Q: The target is large ribosomal subunit protein bL27 from Deinococcus radiodurans: MAHKKGVGSSKNGRDSNPKYLGVKKFGGEVVKAGNILVRQRGTKFKAGQGVGMGRDHTLFALSDGKVVFINKGKGARFISIEAAQTEVAAD

The starting binder is a nanobody: QLQLVESGGGLVQAGGSMRLSCAASGSADNYYDGWHRQAPGKQRELVAAIYDGGTQYDDSVKGRFTISRDNTKNTVYLQMNSLKVEDTAVYYCARWVLGGDIRIYWGQGTQVTVSS

A model of the two together, with the target as the first chain:
């Protein structure tokens, strides 16, 4: 079982944000610049490297790559993009 | 129909400097600008981004590259100092226009070649 999961939600639970709010891309997922990563009302997640934040607190990718969630001490959670090995070839 | 046009690329010796420019046609009041680069055989990577209130840089260029923006000319710049052979790439200007969704616009790219 065992190791890194590509899927954050291991239950088909209902953590259940409204459809337009919530995490839209999970850790390990490959994204392109411009993809929306999280829609949120506050800064529950913060923008890390390769991620921008809009005025409505939406997080979006500035670069192509793989989504990484980083928990820092004190409950701070960041989303960053790092280079992915597999490229989704949309131009 | 926003267009981005890069200029300023070319050949430069290692240790040298070069300034890239990206002129945007059209306006928006809520956007990020940035530079990406793509070296042969590698994926395109973010080099720098600028927005109201801040900048980001890739670790490999911190201290050497500076992104800046002149809103009166609708132009973004990348000052590249202390260039290394590994900085050789096609550099692309990008603009993320923020609205209900995010729209990204790319320039056509300008070649930067750093010779040893």
């Amino acid at each position: 079982m065992a190791h890194k999961k590509g899927v954050g939600s291991s239950k088909n639970g209902r953590d259940s944000n409204p459809k337009y709010l919530g995490v839209k891309k999970f850790g390990g997922e490959v994204v392109k610049a411009g993809n929306i990563l999280v829609r949120q009302r506050g800064t529950k997640f913060k923008a890390g490297q390769g991620v921008g934040m809009g005025r409505d607190h939406t997080l979006f990718a500035l670069s192509d790559g793989k989504v990484v969630f980083i928990n820092k001490g004190k409950g701070a959670r960041f989303i960053s993009i790092e280079a992915a090995q597999t490229e989704v070839a949309a131009d | 129909q926003l267009q981005l046009v890069e200029s300023g690329g070319g050949l430069v010796q290692a240790g040298g400097s070069m300034r890239l420019s990206c002129a945007a046609s059209g306006s928006a009041d809520n956007y990020y600008d940035g530079w990406h680069r793509q070296a042969p055989g590698k994926q395109r990577e973010l080099v720098a981004a600028i927005y109201d209130g801040g900048t980001q840089y890739d670790d490999s260029v911190k201290g050497r590259f500076t992104i800046s923006r002149d809103n009166t000319k609708n132009t973004v710049y990348l000052q590249m100092n202390s260039l290394k052979v590994e900085d050789t790439a096609v550099y692309y200007c990008a603009r993320w226009v923020l609205g209900g969704d995010i729209r990204i616009y790319w320039g056509q790219g300008t070649q930067v070649t750093v010779s040893s």

How does it sit on the target?

A: Every structure and binding outcome here is a model's prediction, with no assay behind it. Numbering is sequential along each chain and follows no antibody scheme.

The binder's Tyr32 in CDR1 and Trp96, Leu98 and Ile102 in CDR3 gather around target Phe60, with Tyr32 and Trp96 also reaching Leu62. Around this hydrophobic center, binder Gln56 hydrogen-bonds to the target backbone, Asn30 rests against target Arg55, and Asp101 forms a salt bridge with target Arg39.

Q: How would tyrosine in place of Trp96 change the interaction with the target?

A: It is predicted to strengthen it, and this variant becomes the baseline. Both rings lie against target Phe60 and Leu62, but the hydrogen bond moves from the backbone of Ala61 to that of Leu62. The smaller ring may fit better here, although binder Arg44 loses its salt bridge to target Asp64.

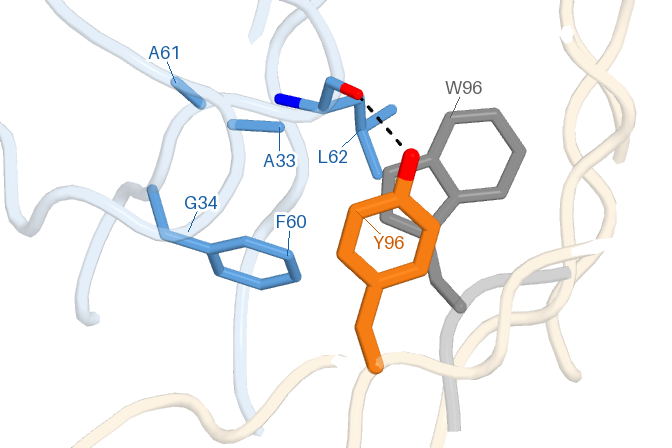
Tyrosine (orange) in place of Trp96 (gray), with target Phe60, Ala61 and Leu62 in blue. In every panel, a dashed line is a polar contact in that particular model; the text follows the consensus of the predictions, so the two can differ.

Q: Is the variant with threonine in place of Ile104 worse at binding than the baseline?

A: No, it is predicted to be equivalent, and Ile104 stays. This CDR3 position loosens its hold on target Ala33 and Gly34, while binder Tyr96 and Trp106 pick up contact with Ala33, which may compensate.

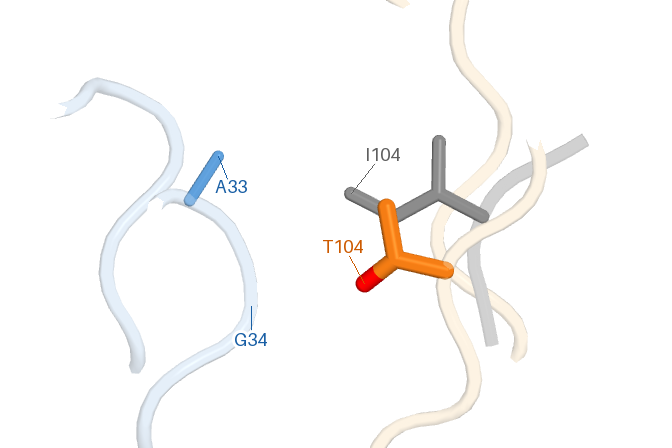
Threonine in place of Ile104, beside target Ala33 and Gly34.

Q: What is the expected outcome of tryptophan in place of Tyr32 together with valine in place of Leu98?

A: Probably unchanged binding, so neither is kept. Tryptophan retains tyrosine's contacts, including a hydrogen bond to the backbone of target Met53, and valine still meets Phe60. Elsewhere, the salt bridge to target Arg39 goes and a hydrogen bond to Gly48 appears. The pair cannot tell us what either substitution does alone.

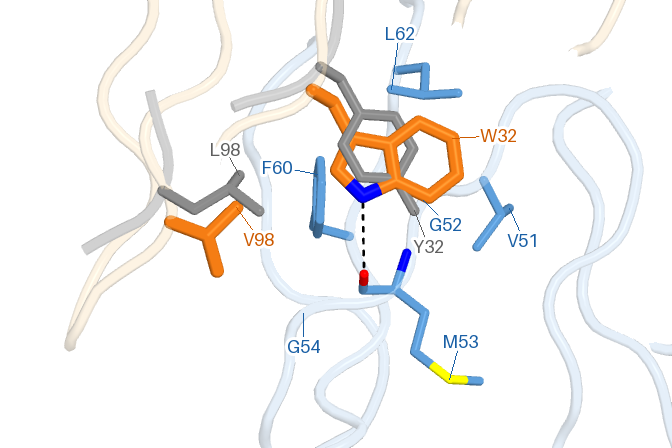
Tryptophan in place of Tyr32 and valine in place of Leu98, with target Met53, Phe60 and Leu62.

Q: Is binding enhanced by isoleucine in place of Leu98?

A: No, predicted binding is essentially unaltered, and Leu98 stays. Isoleucine keeps the contact with target Phe60 and adds Gly54, suggesting that either aliphatic shape serves.

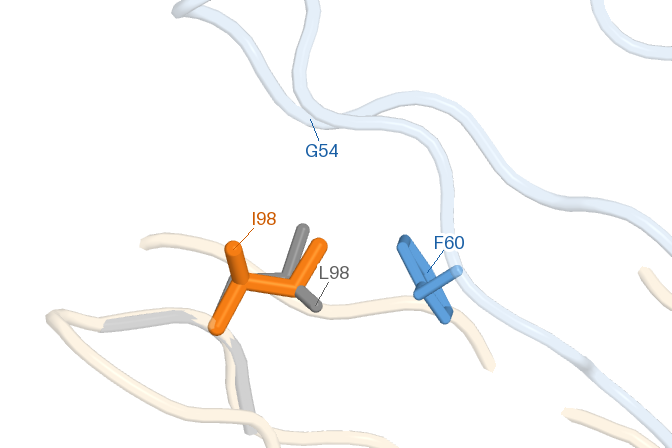
Isoleucine in place of Leu98, near target Gly54 and Phe60.

Q: Does methionine in place of Tyr32 make the binder stick better?

A: No, modelled binding stays roughly where it was, and the baseline stands. Methionine lies against target Gly52 and Phe60 but gives up Met53 and Leu62, along with the hydrogen bond. Its flexible hydrophobic chain may fill the space adequately.

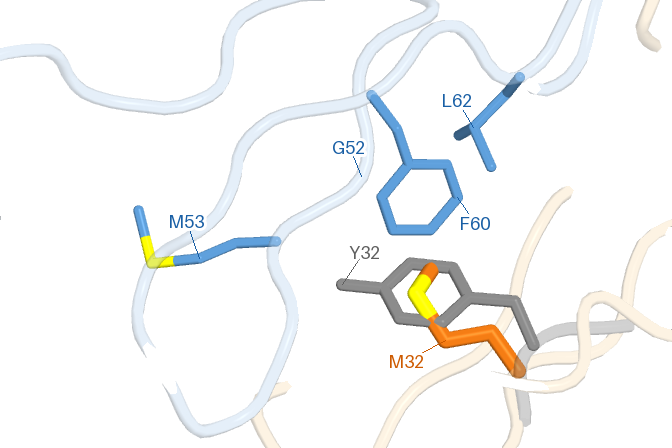
Methionine in place of Tyr32, with target Gly52, Met53, Phe60 and Leu62.

Q: By your best estimate, does phenylalanine in place of Tyr32 strengthen, weaken or preserve binding?

A: It weakens it greatly, by this estimate, so Tyr32 stays. The ring keeps the same neighbors, but without a hydroxyl it cannot bond to the backbone of target Met53. Binder Asp29 also loses its salt bridge to target Arg55. Since methionine drops the same hydrogen bond harmlessly, that bond alone cannot explain so large a loss.

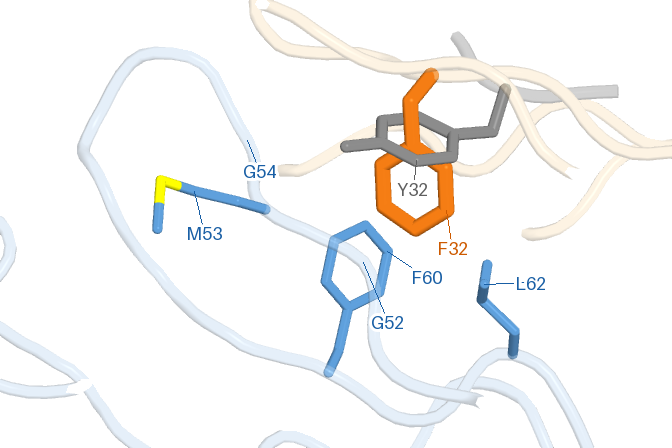
Phenylalanine in place of Tyr32, with target Gly52, Met53, Phe60 and Leu62.

Q: How would threonine in place of Gln56 change the interaction?

A: It would be expected to weaken it, and Gln56 stays. This CDR2 glutamine hydrogen-bonds to the backbone of target Gly50 and Val51, whereas threonine only grazes Gln49 and Leu62. It probably lacks the reach and the amide needed for those bonds.

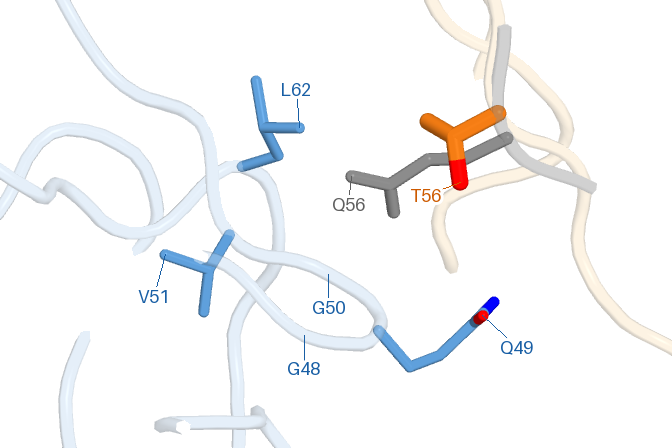
Threonine in place of Gln56, near target Gln49, Gly50, Val51 and Leu62.

Q: Is the variant with aspartate in place of Asn30 and valine in place of Ile102 worse than the baseline?

A: No, it is predicted to bind better, and both substitutions enter the baseline. In CDR1, asparagine's hydrogen bond to target Arg55 gives way to a salt bridge and a bond to that residue's backbone. Valine keeps isoleucine's contacts with target Gly34, Ile36 and Phe60. Charge pairing is a plausible cause, but neither substitution is tested alone.

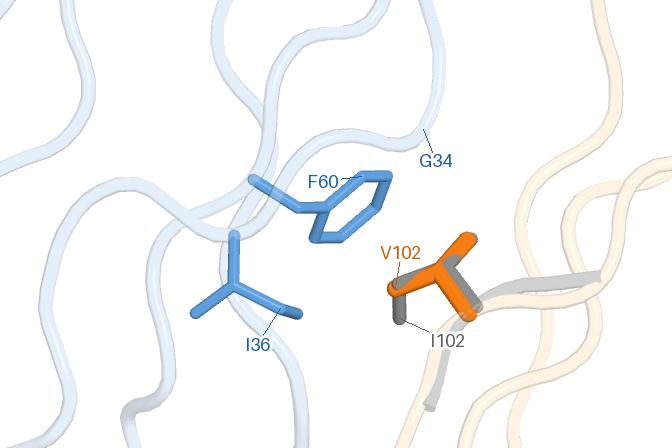
Valine in place of Ile102, with target Gly34, Ile36 and Phe60.

Q: What is the expected outcome of tryptophan in place of Tyr32, by itself, on this baseline?

A: Probably improved binding, and it is carried forward. Like tyrosine, it touches target Gly52, Met53, Phe60 and Leu62 and bonds to the Met53 backbone. The larger ring may cover that surface more fully while still donating a hydrogen bond. The earlier neutral result involves a different baseline and an accompanying substitution.

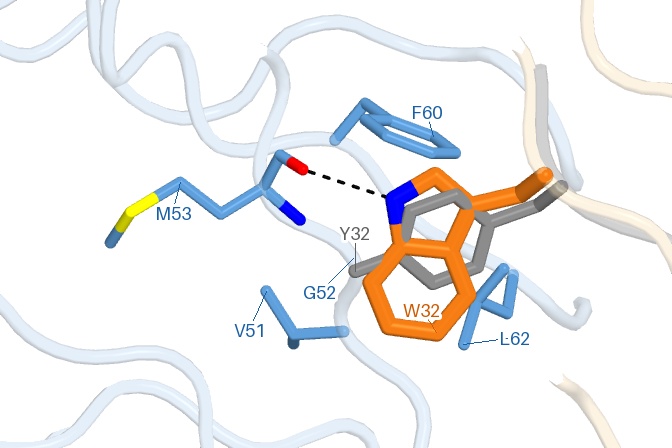
Tryptophan in place of Tyr32, with target Gly52, Met53, Phe60 and Leu62.

Q: Is binding enhanced by asparagine in place of Gln56?

A: No, it is essentially unaltered in the prediction, so Gln56 remains. The shorter amide preserves the baseline's bonds to the backbone of target Gly48, Gly50 and Val51 and adds contacts with Gln49 and Leu62. Set beside threonine, this suggests that the amide matters more than its exact reach.

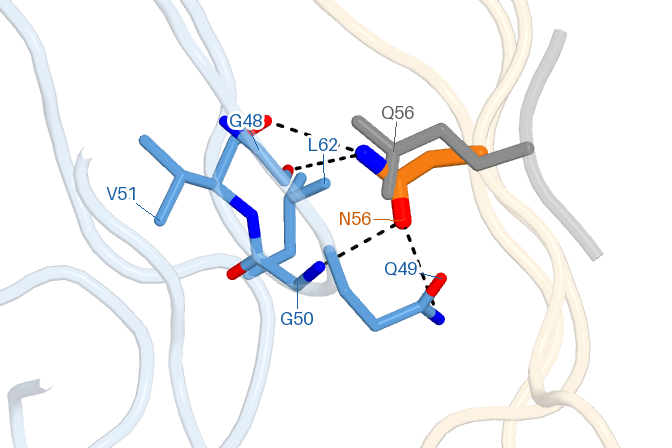
Asparagine in place of Gln56, beside target Gly48, Gln49, Gly50 and Val51.

Q: Does serine in place of Trp32 make the binder stick better?

A: No, it makes predicted binding worse, and Trp32 stays. Serine only brushes target Met53 and Phe60 and makes no bond to the backbone there. So small a side chain probably leaves the hydrophobic patch uncovered.

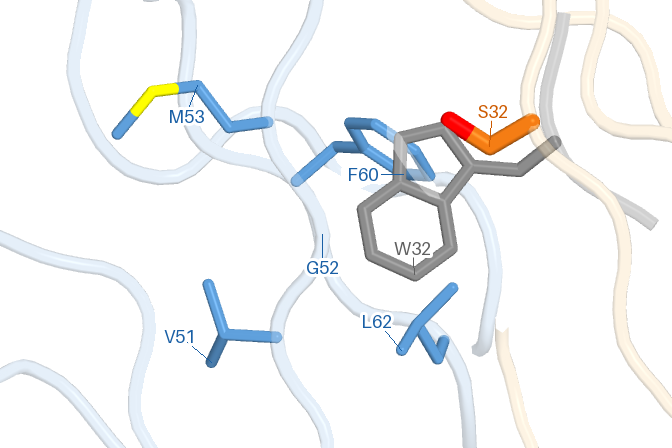
Serine in place of Trp32, with target Gly52, Met53, Phe60 and Leu62.

Q: Would you estimate that valine in place of Tyr96 strengthens, weakens or preserves binding?

A: It weakens it slightly, by this estimate, and is not kept. Valine still meets target Phe60 but loses both the contact with Leu62 and the bond to its backbone. The remaining hydrophobic contact may limit the cost.

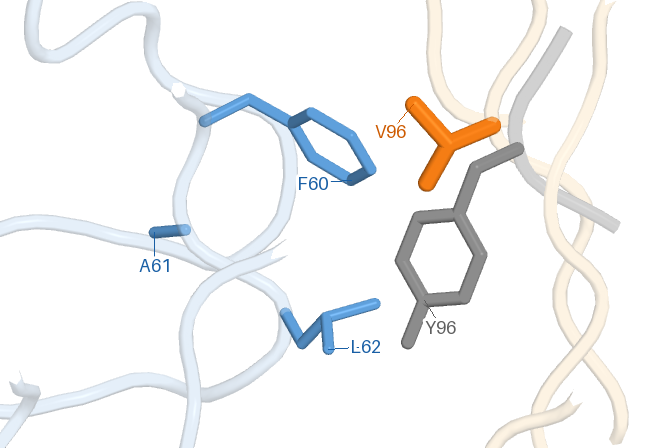
Valine in place of Tyr96, near target Phe60, Ala61 and Leu62.

Q: How would valine in place of Leu98, on its own, change the interaction?

A: It likely wouldn't change the computed binding, and Leu98 stays. Like isoleucine, valine keeps target Phe60 and adds Gly54, so this position appears tolerant of aliphatic size.

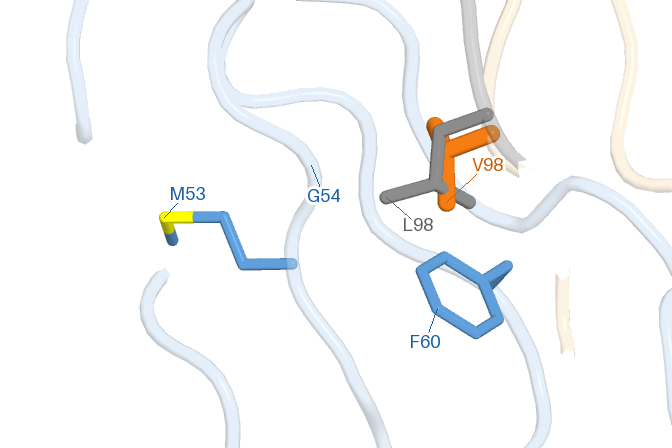
Valine in place of Leu98, near target Met53, Gly54 and Phe60.

Q: Is the variant with tyrosine in place of Trp32 and tryptophan in place of Tyr96 worse than the baseline?

A: Yes, it is predicted to be worse, and neither is kept. Position 32 retains its bond to target Met53 but no longer nestles against that residue, while the bond from position 96 returns from target Leu62 to Ala61. This variant alone cannot divide the loss between them.

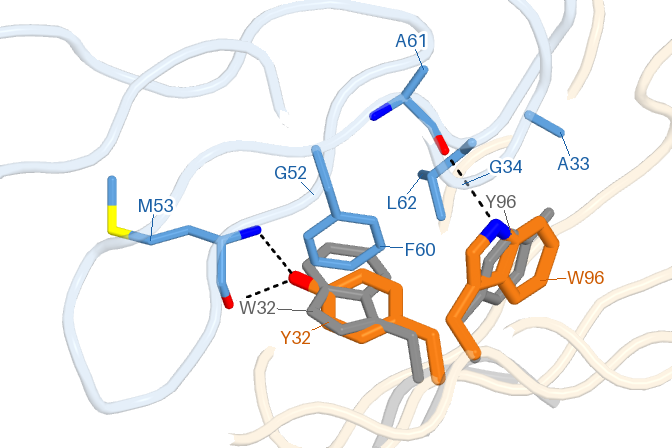
Tyrosine in place of Trp32 and tryptophan in place of Tyr96, with target Met53, Phe60, Ala61 and Leu62.

Q: What is the expected outcome of methionine in place of Tyr51?

A: Probably diminished binding, so Tyr51 stays. This CDR2 tyrosine only skims target Met53, Gly54 and Arg55, and methionine skims just Met53. Such light contacts do not readily explain the result, though the loss of binder Asp29's salt bridge to target Arg55 may contribute.

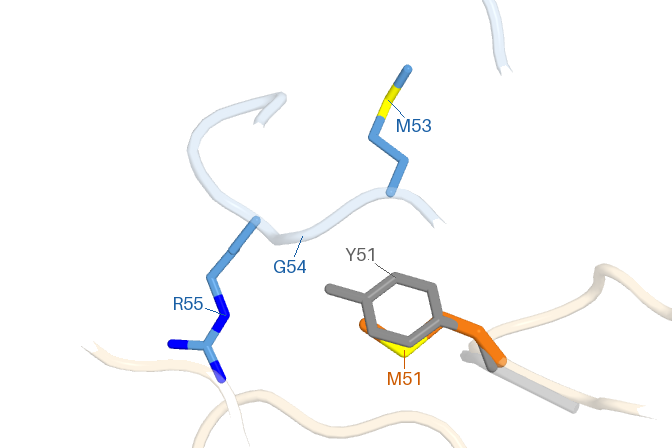
Methionine in place of Tyr51, near target Met53, Gly54 and Arg55.

Q: Is binding enhanced by threonine in place of Asp58?

A: No, modelled binding is essentially unaltered, and Asp58 stays. Either residue at this CDR2 position hardly reaches target Gln49, so there seems little to gain or lose.

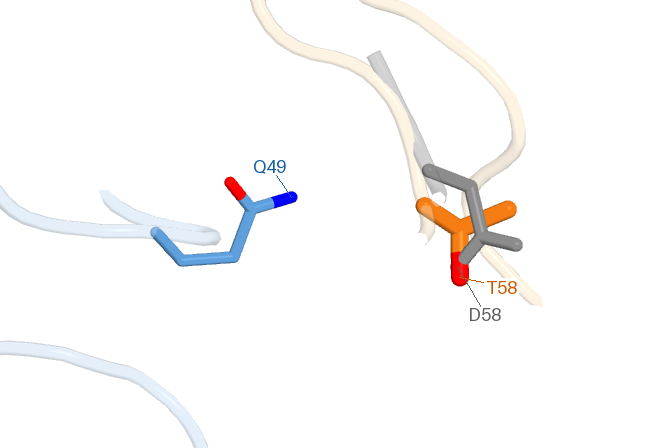
Threonine in place of Asp58, beside target Gln49.

Q: Does tryptophan in place of Tyr96, with Trp32 retained, make the binder stick better?

A: No, predicted binding stays roughly where it was, and Tyr96 remains. Tryptophan covers target Phe60 and Leu62 without the backbone hydrogen bond. Tyrosine's earlier advantage therefore seems to depend on context, and the loss from changing both rings probably owes more to position 32.

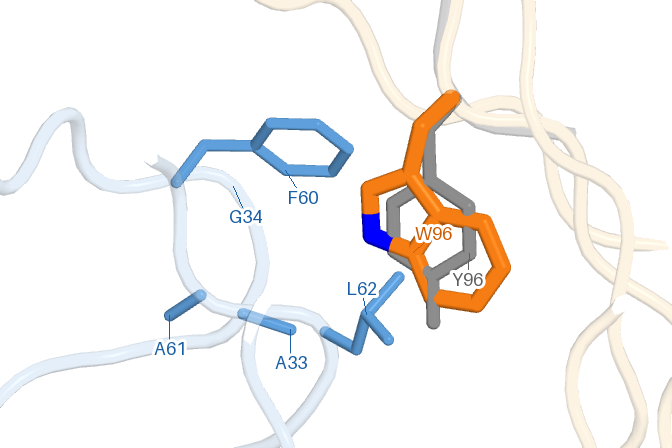
Tryptophan in place of Tyr96, with target Phe60, Ala61 and Leu62.

Q: Which design comes out best overall?

A: The one with aspartate in place of Asn30, tryptophan in place of Tyr32, tyrosine in place of Trp96 and valine in place of Ile102. It is predicted to bind far better than the start, and its interface is modelled with confidence.

Its sequence is: QLQLVESGGGLVQAGGSMRLSCAASGSADDYWDGWHRQAPGKQRELVAAIYDGGTQYDDSVKGRFTISRDNTKNTVYLQMNSLKVEDTAVYYCARYVLGGDVRIYWGQGTQVTVSS

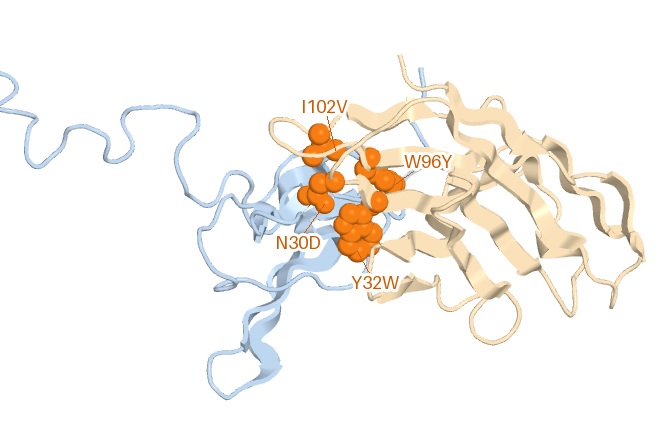
The whole final complex, with the target pale blue, the binder pale orange and the side chains that differ from the start as orange spheres.

Q: What does this target want from a binder?

A: The predictions favor hydrophobic cover over target Phe60 and Leu62. On the binder, that means tryptophan at 32, which also bonds to the backbone of target Met53, a large aromatic at 96, where tyrosine matches or beats tryptophan, and aliphatic side chains at 98 and 102.

Around that center, they favor an amide at binder position 56 for the backbone of target Gly48, Gly50 and Val51. The best design also sets acidic residues against the target's arginines, with Asp29 and Asp30 by Arg55 and Asp101 by Arg39, though their separate contributions are untested. Binder positions 58 and 104 tolerate threonine.

The predictions argue against phenylalanine at 32 most strongly, then against serine at 32, threonine at 56 and methionine at 51, and mildly against valine at 96.